A three-helix minibinder for an ArsR family regulator

A lone arginine stood out among the leucines and phenylalanines of our site. It belonged to the target, a DNA-binding transcriptional regulator of the ArsR family from Bacteroidota. Every structure and change in binding here was computed, and none was measured.

The target: MENSKHNLEESINLKFFLTLFEPVRFELVKHLADGKERSIKEIAENFPQDRSVISRHLEQLQTQGIVVKEKRSRHTFYTLDCELITQHVEKTAKSLRDLMNIHTTD

The starting binder: SDEVEEELERLQKRYENNPVLGVLVRIALKMYRAAKAPGASDEEEEEAADIVTIVLGSVALYDFLKSQ

Folding the sequences together gives this model.
């Protein structure tokens, strides 16, 4: 129903999650989850896609704040922002709980 | 035959006491079942697919990050 979709979009940042859970981008996120920063070259060495494809996915993740880009010594490094991801998941759970449990005081 | 529903049911039991993941799984399962019902709109099916994707991905990522 229209009201249900409108409320869902207000309660959940769908763009954030659909960006995060695209199959290639999700594997990139798992690759970076150990907290070690990596250059585009180091990342691409672990993936079958071309470097340009990997770079485009990293840019999409960076636009949502999921990865942080830092330029050092003529190289660009990426790290995962685990706290941002956790905050989005927790906020979504809270919003959906409130939507379903309007009649409860808990 | 319905592997998505079976997986959501498994996750519901696994995370029933988790205040974050348990809520997400319960809602995903409810929406998935509603979208399968006769007369469900295309919008309802699309919303359910989006939520199931988000929930399954969030559960997998949460477990992976906790294992690091």
């Amino acid at each position: 129903m229209e009201n249900s979709k409108h409320n869902l979009e207000e309660s959940i940042n769908l763009k954030f999650f659909l960006t995060l859970f695209e199959p290639v981008r999700f594997e990139l996120v798992k690759h970076l989850a150990d907290g070690k920063e990596r250059s585009i070259k180091e990342i691409a060495e672990n993936f079958p896609q071309d470097r340009s494809v990997i770079s485009r996915h990293l840019e999409q993740l960076q636009t949502q704040g999921i990865v942080v880009k830092e330029k050092r010594s003529r190289h660009t490094f990426y790290t995962l922002d685990c706290e941002l991801i956790t905050q989005h998941v927790e906020k979504t759970a809270k919003s959906l709980r409130d939507l379903m449990n309007i009649h409860t005081t808990d | 035959s319905d592997e998505v529903e079976e997986e959501l049911e498994r996750l519901q039991k696994r995370y029933e006491n988790n205040p974050v993941l348990g809520v997400l799984v319960r809602i995903a399962l409810k929406m998935y079942r509603a979208a399968k019902a006769p007369g469900a709109s295309d919008e309802e099916e699309e919303e359910a697919a989006d939520i199931v994707t988000i929930v399954l991905g969030s559960v997998a990522l949460y477990d992976f990050l906790k294992s690091q």

The binder's second helix lay against that arginine, Arg97, and the target's nearby Ala93 and Leu96. Its third helix ran across the target's Leu8, Phe17 and Phe26. All mutations were in the binder.

1. We began with glycine 57 to glutamine, where the third helix grazed the target's Phe21 and Phe26. Predicted binding strength held steady, and the starting design remained the running best. The glutamine leaned on Phe21, but the binder's Ser58 left the target's Val89, perhaps cancelling any gain.

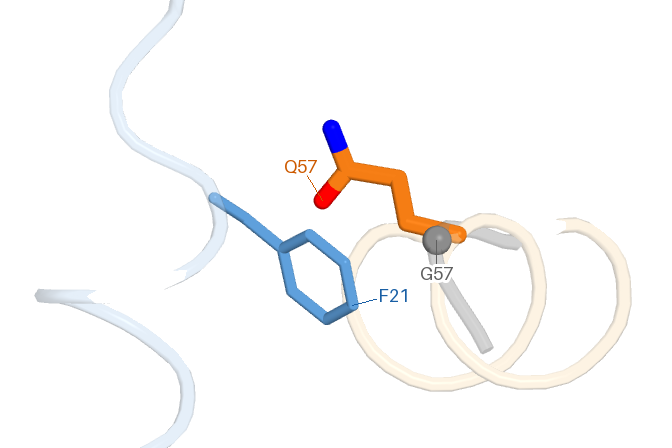
Glycine 57 to glutamine by the target's Phe21, with old side chains gray, new ones orange and target residues blue. Here and below, any dashes link polar atoms that lie close in one sampled model; the discussion ignores those that don't recur across predictions.

2. Next came leucine 11 to alanine, at a first-helix position with no steady target contact. This design was predicted to bind more strongly and became the running best. The alanine made no contact either, although the binder's Ala60 met the target's Phe26 and its Leu61 left the target's Leu20. The effect was presumably indirect.

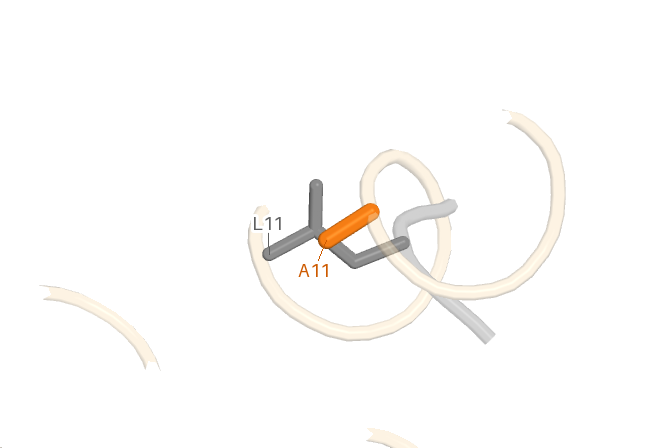
Leucine 11 to alanine, with no target residue close enough to draw.

3. Alanine 60 to aspartate put a charge where the binder rested on the target's Phe26. It left an equally good binder in the model and was not kept. The aspartate still touched the ring, perhaps with its charge facing water.

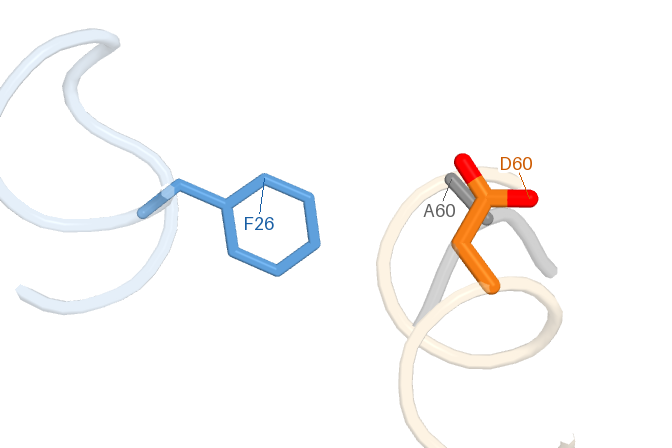
Alanine 60 to aspartate beside the target's Phe26.

4. This design combined arginine 26 to lysine, isoleucine 27 to threonine, isoleucine 51 to alanine and isoleucine 54 to lysine. The arginine had no steady partner, while the isoleucines touched, respectively, the target's Leu96 and Met100, Leu8 and Leu96, and Phe17. Predicted binding shrank sharply, and no reliable complex emerged. Stripping so much hydrophobic surface probably hurt, though no single mutation could be blamed.

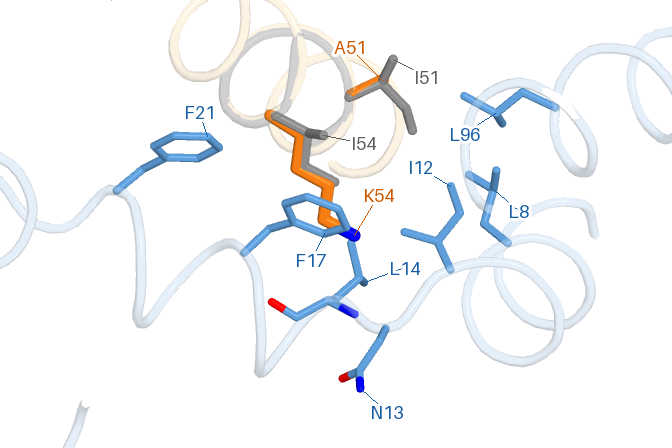
Isoleucine 54 to lysine and isoleucine 51 to alanine, overlaid on the earlier pose near the target's Leu8, Phe17 and Leu96.

5. Arginine 26 to leucine changed that unpartnered second-helix residue alone. This design was expected to bind more weakly than the running best. The leucine found no partner either, and the binder's Ala60 lost the target's Phe26. Local contacts did not explain it.

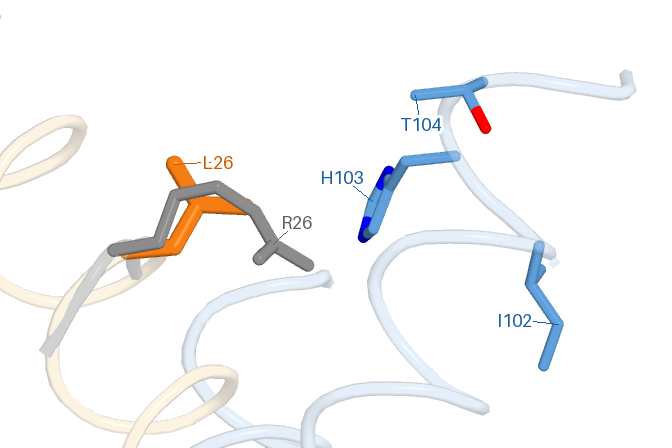
Arginine 26 to leucine near the target's Ile102, His103 and Thr104.

6. Lysine 30 to valine came with aspartate 50 to glutamate. The lysine had no lasting contact, while the aspartate formed a salt bridge with the target's Lys5. The pair left a weaker predicted binder. Neither new residue held the target, so the lost bridge may have mattered, as may valine's poorer fit to a helix.

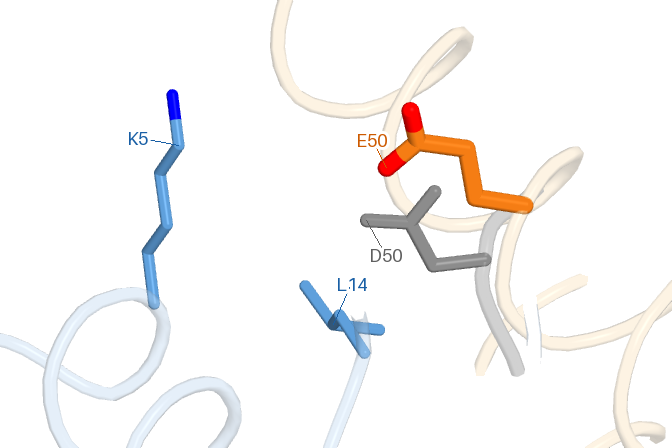
Aspartate 50 to glutamate near the target's Lys5 and Leu14.

7. Proline 19 to glutamate altered a second-helix residue that brushed the target's Arg97. Computed binding strength fell. The glutamate never paired with the arginine. Elsewhere, the binder's Leu61 and Tyr62 gained the target's Leu20 and Val89, while its Ala60 lost Phe26. Proline's rigidity may have helped position the helix.

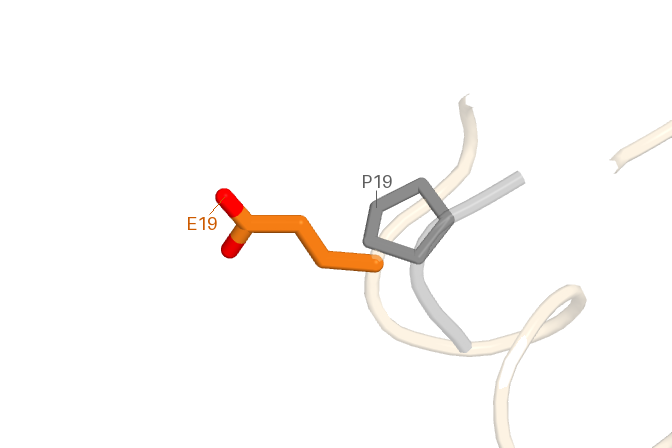
Proline 19 to glutamate, with no target residue within drawing range.

8. Isoleucine 27 to leucine reshaped the side chain lying against the target's Leu96 and Met100. This design was predicted to bind far more weakly, and its placement was uncertain. The two residues are isomers, so shape probably mattered, with leucine branching farther from the backbone.

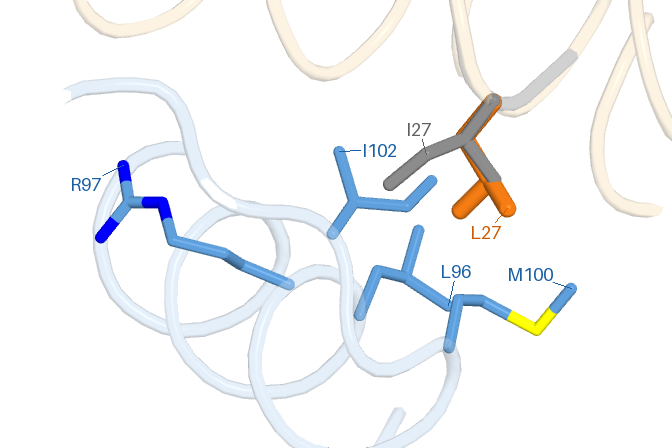
Isoleucine 27 to leucine, superimposed on the earlier pose by the target's Leu96 and Met100.

9. Along the third helix came glutamate 47 to histidine, aspartate 50 to leucine, isoleucine 54 to tryptophan and glycine 57 to phenylalanine. On the target, the glutamate hydrogen-bonded to Ser4 and the Lys5 backbone and touched Leu8. The aspartate paired with Lys5, the isoleucine met Phe17, and the glycine skimmed Phe21 and Phe26. The mutations left a much weaker predicted binder, without a dependable pose. Crowding and lost polar contacts were both plausible causes.

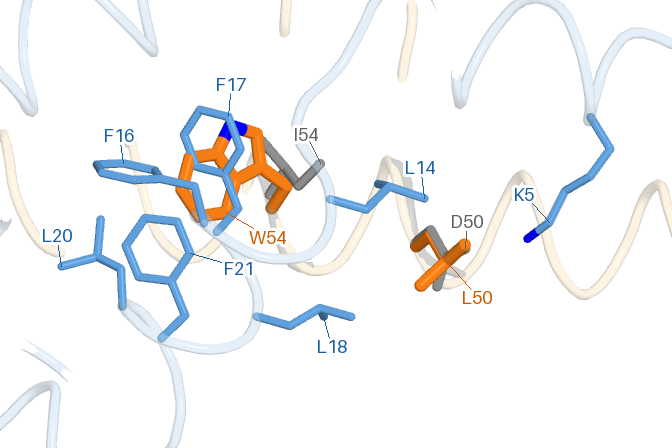
Isoleucine 54 to tryptophan and aspartate 50 to leucine, laid onto the earlier pose near the target's Lys5, Leu14 and Phe17.

10. Valine 23 to lysine replaced a second-helix residue nestled against the target's Arg97. Modelled binding dropped steeply, and the binder could not be placed with confidence. A long, positive side chain probably sat badly beside the arginine.

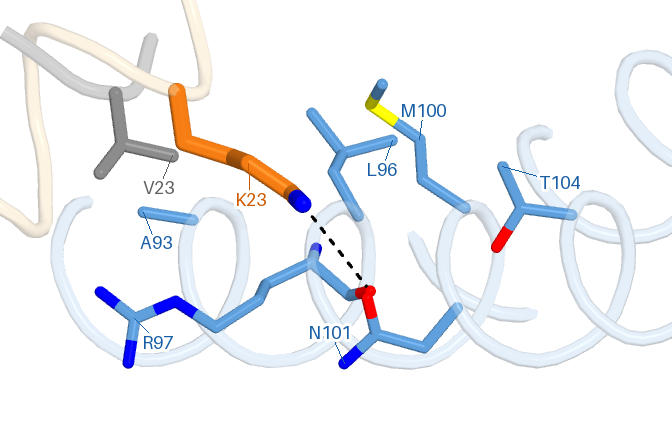
Valine 23 to lysine near the target's Ala93 and Arg97.

11. Isoleucine 27 to valine was paired with threonine 53 to phenylalanine. The isoleucine touched the target's Leu96 and Met100, and the threonine just reached its Leu18 and Phe21. This design was predicted to bind far more strongly and became the running best. The valine kept Leu96, and the phenylalanine settled onto Leu18 and Phe21. The binder's Ile54 gained the target's Leu14, while its Phe64 lost Ala33. The ring plausibly covered a hydrophobic patch, though neither mutation was tested alone.

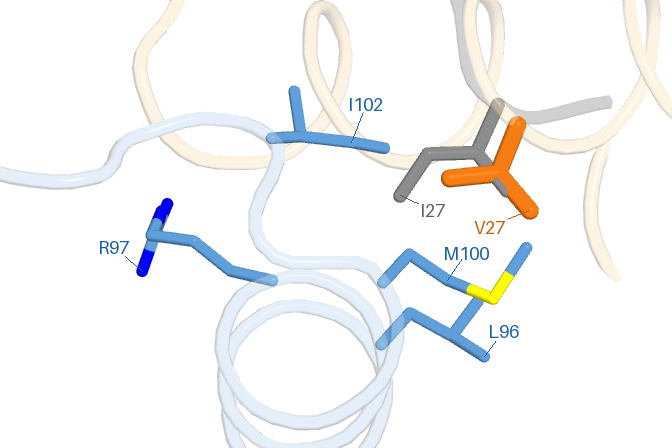
Isoleucine 27 to valine by the target's Leu96 and Met100.

12. Then came leucine 24 to phenylalanine, glutamate 47 to aspartate, isoleucine 54 to valine and leucine 65 to isoleucine. The old residues met, in order, the target's Thr92 and Ala93, Leu8, Leu14 and Phe17, and, faintly, Ala33. The set left a far weaker binder in the model, with no trustworthy pose. The ring may have been too bulky, but the other mutations could also have contributed.

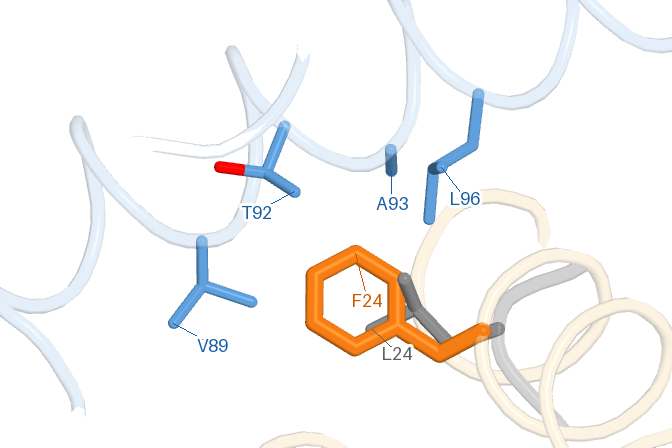
Leucine 24 to phenylalanine near the target's Thr92 and Ala93.

13. Valine 23 to alanine shortened the side chain against the target's Arg97. Predicted binding shrank greatly. The alanine scarcely reached the arginine, suggesting that this position needed enough bulk to meet it.

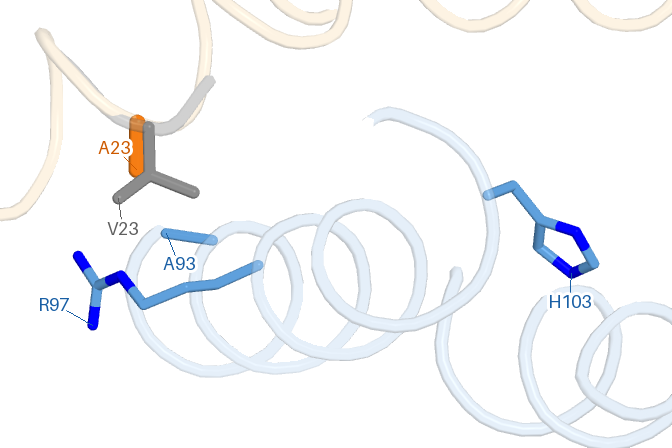
Valine 23 to alanine near the target's Ala93 and Arg97.

14. Valine 23 to leucine, again at the target's Arg97, came with phenylalanine 53 to valine, over its Leu18 and Phe21. This design was expected to bind much more weakly. The leucine touched both Ala93 and Arg97, but the new valine only grazed its patch. The binder's Val20 and Ile54 lost the target's Val89 and Leu14, while its Phe64 regained Ala33. Losing the ring was a likely cause, though the leucine may have shared the blame.

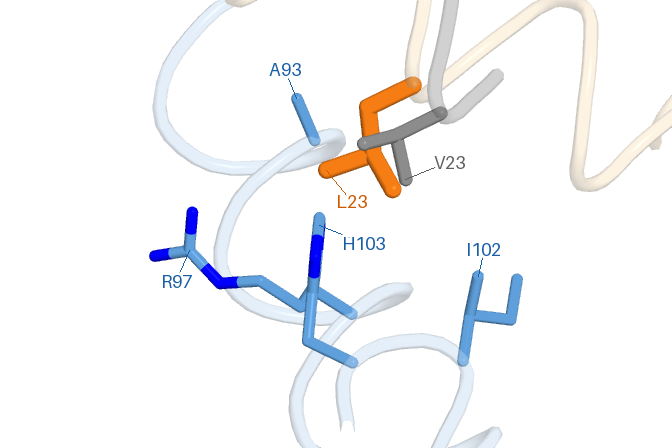
Valine 23 to leucine beside the target's Ala93 and Arg97.

15. Valine 20 to threonine added a hydroxyl where the second helix met the target's Val89 and Glu90. It left a stronger predicted binder, our new running best. The threonine kept the same contacts, and perhaps its polarity better suited the neighboring glutamate.

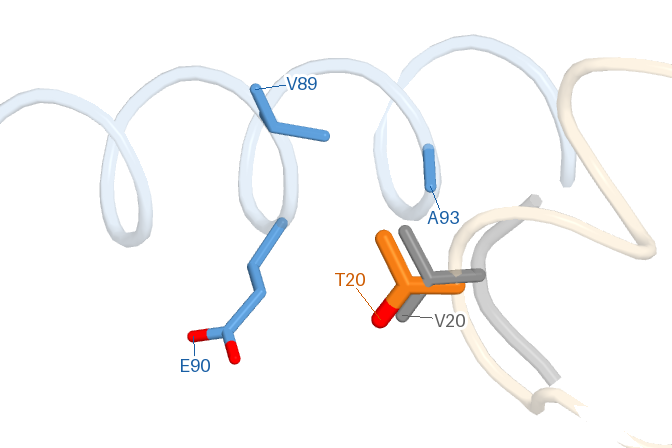
Valine 20 to threonine by the target's Val89 and Glu90.

16. This design joined valine 23 to threonine, glutamate 45 to arginine, glutamate 47 to serine and aspartate 50 to histidine. The valine touched the target's Arg97, Glu45 had no steady partner, and Glu47 and Asp50 touched the target's Leu8 and Leu14. Computed binding grew, and all four were kept. The threonine lay against Ala93 and Arg97 and hydrogen-bonded to the latter. The new arginine stayed free, the serine brushed Lys5 and Leu8, the histidine kept Leu14, and the binder's Leu65 reached the target's Cys82. The hydrogen bond may have helped, but it was never isolated.

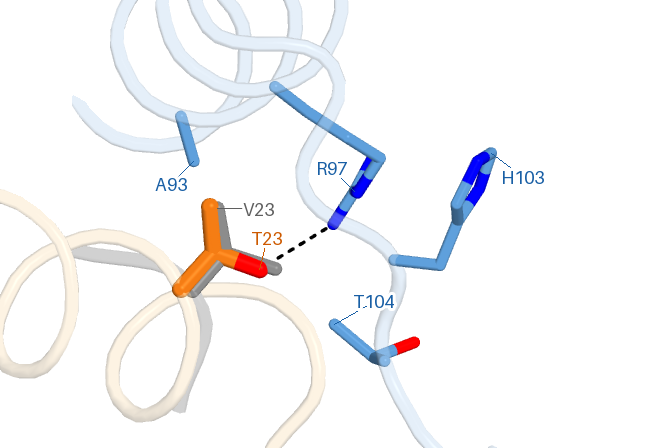
Valine 23 to threonine beside the target's Ala93 and Arg97.

That design was the best overall, with a confidently modelled interface and far stronger predicted binding than the start.

The final binder: SDEVEEELERAQKRYENNPTLGTLVRVALKMYRAAKAPGASDEERESAAHIVFIVLGSVALYDFLKSQ

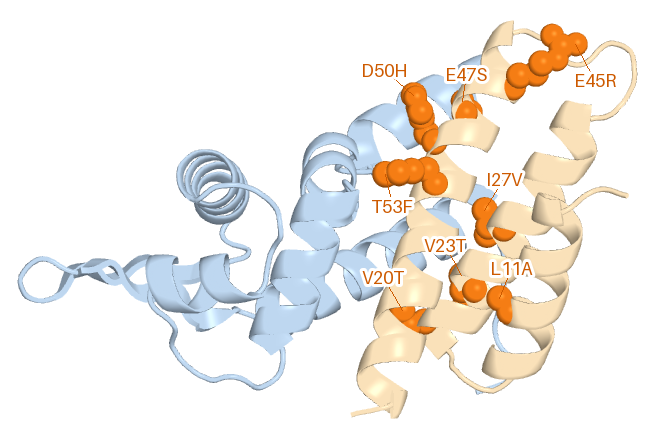
The final complex, with the target pale blue, the binder pale orange and side chains differing from the start as orange spheres.

So what did this target want? On the binder's second helix, the predictions favored compact side chains branched near the backbone: threonine at 20 by the target's Glu90, valine or threonine at 23 against its Arg97, and valine or isoleucine at 27 on its Leu96. The binder's Pro19 and Leu24 were retained alongside. On the third helix, they favored designs with phenylalanine at 53 over the target's Leu18 and Phe21, and isoleucines at 51 and 54 on its Leu8, Leu96, Leu14 and Phe17, though that evidence came from combined mutations. They argued against lysine or alanine at binder position 23, leucine at 26 or 27, and glutamate at 19.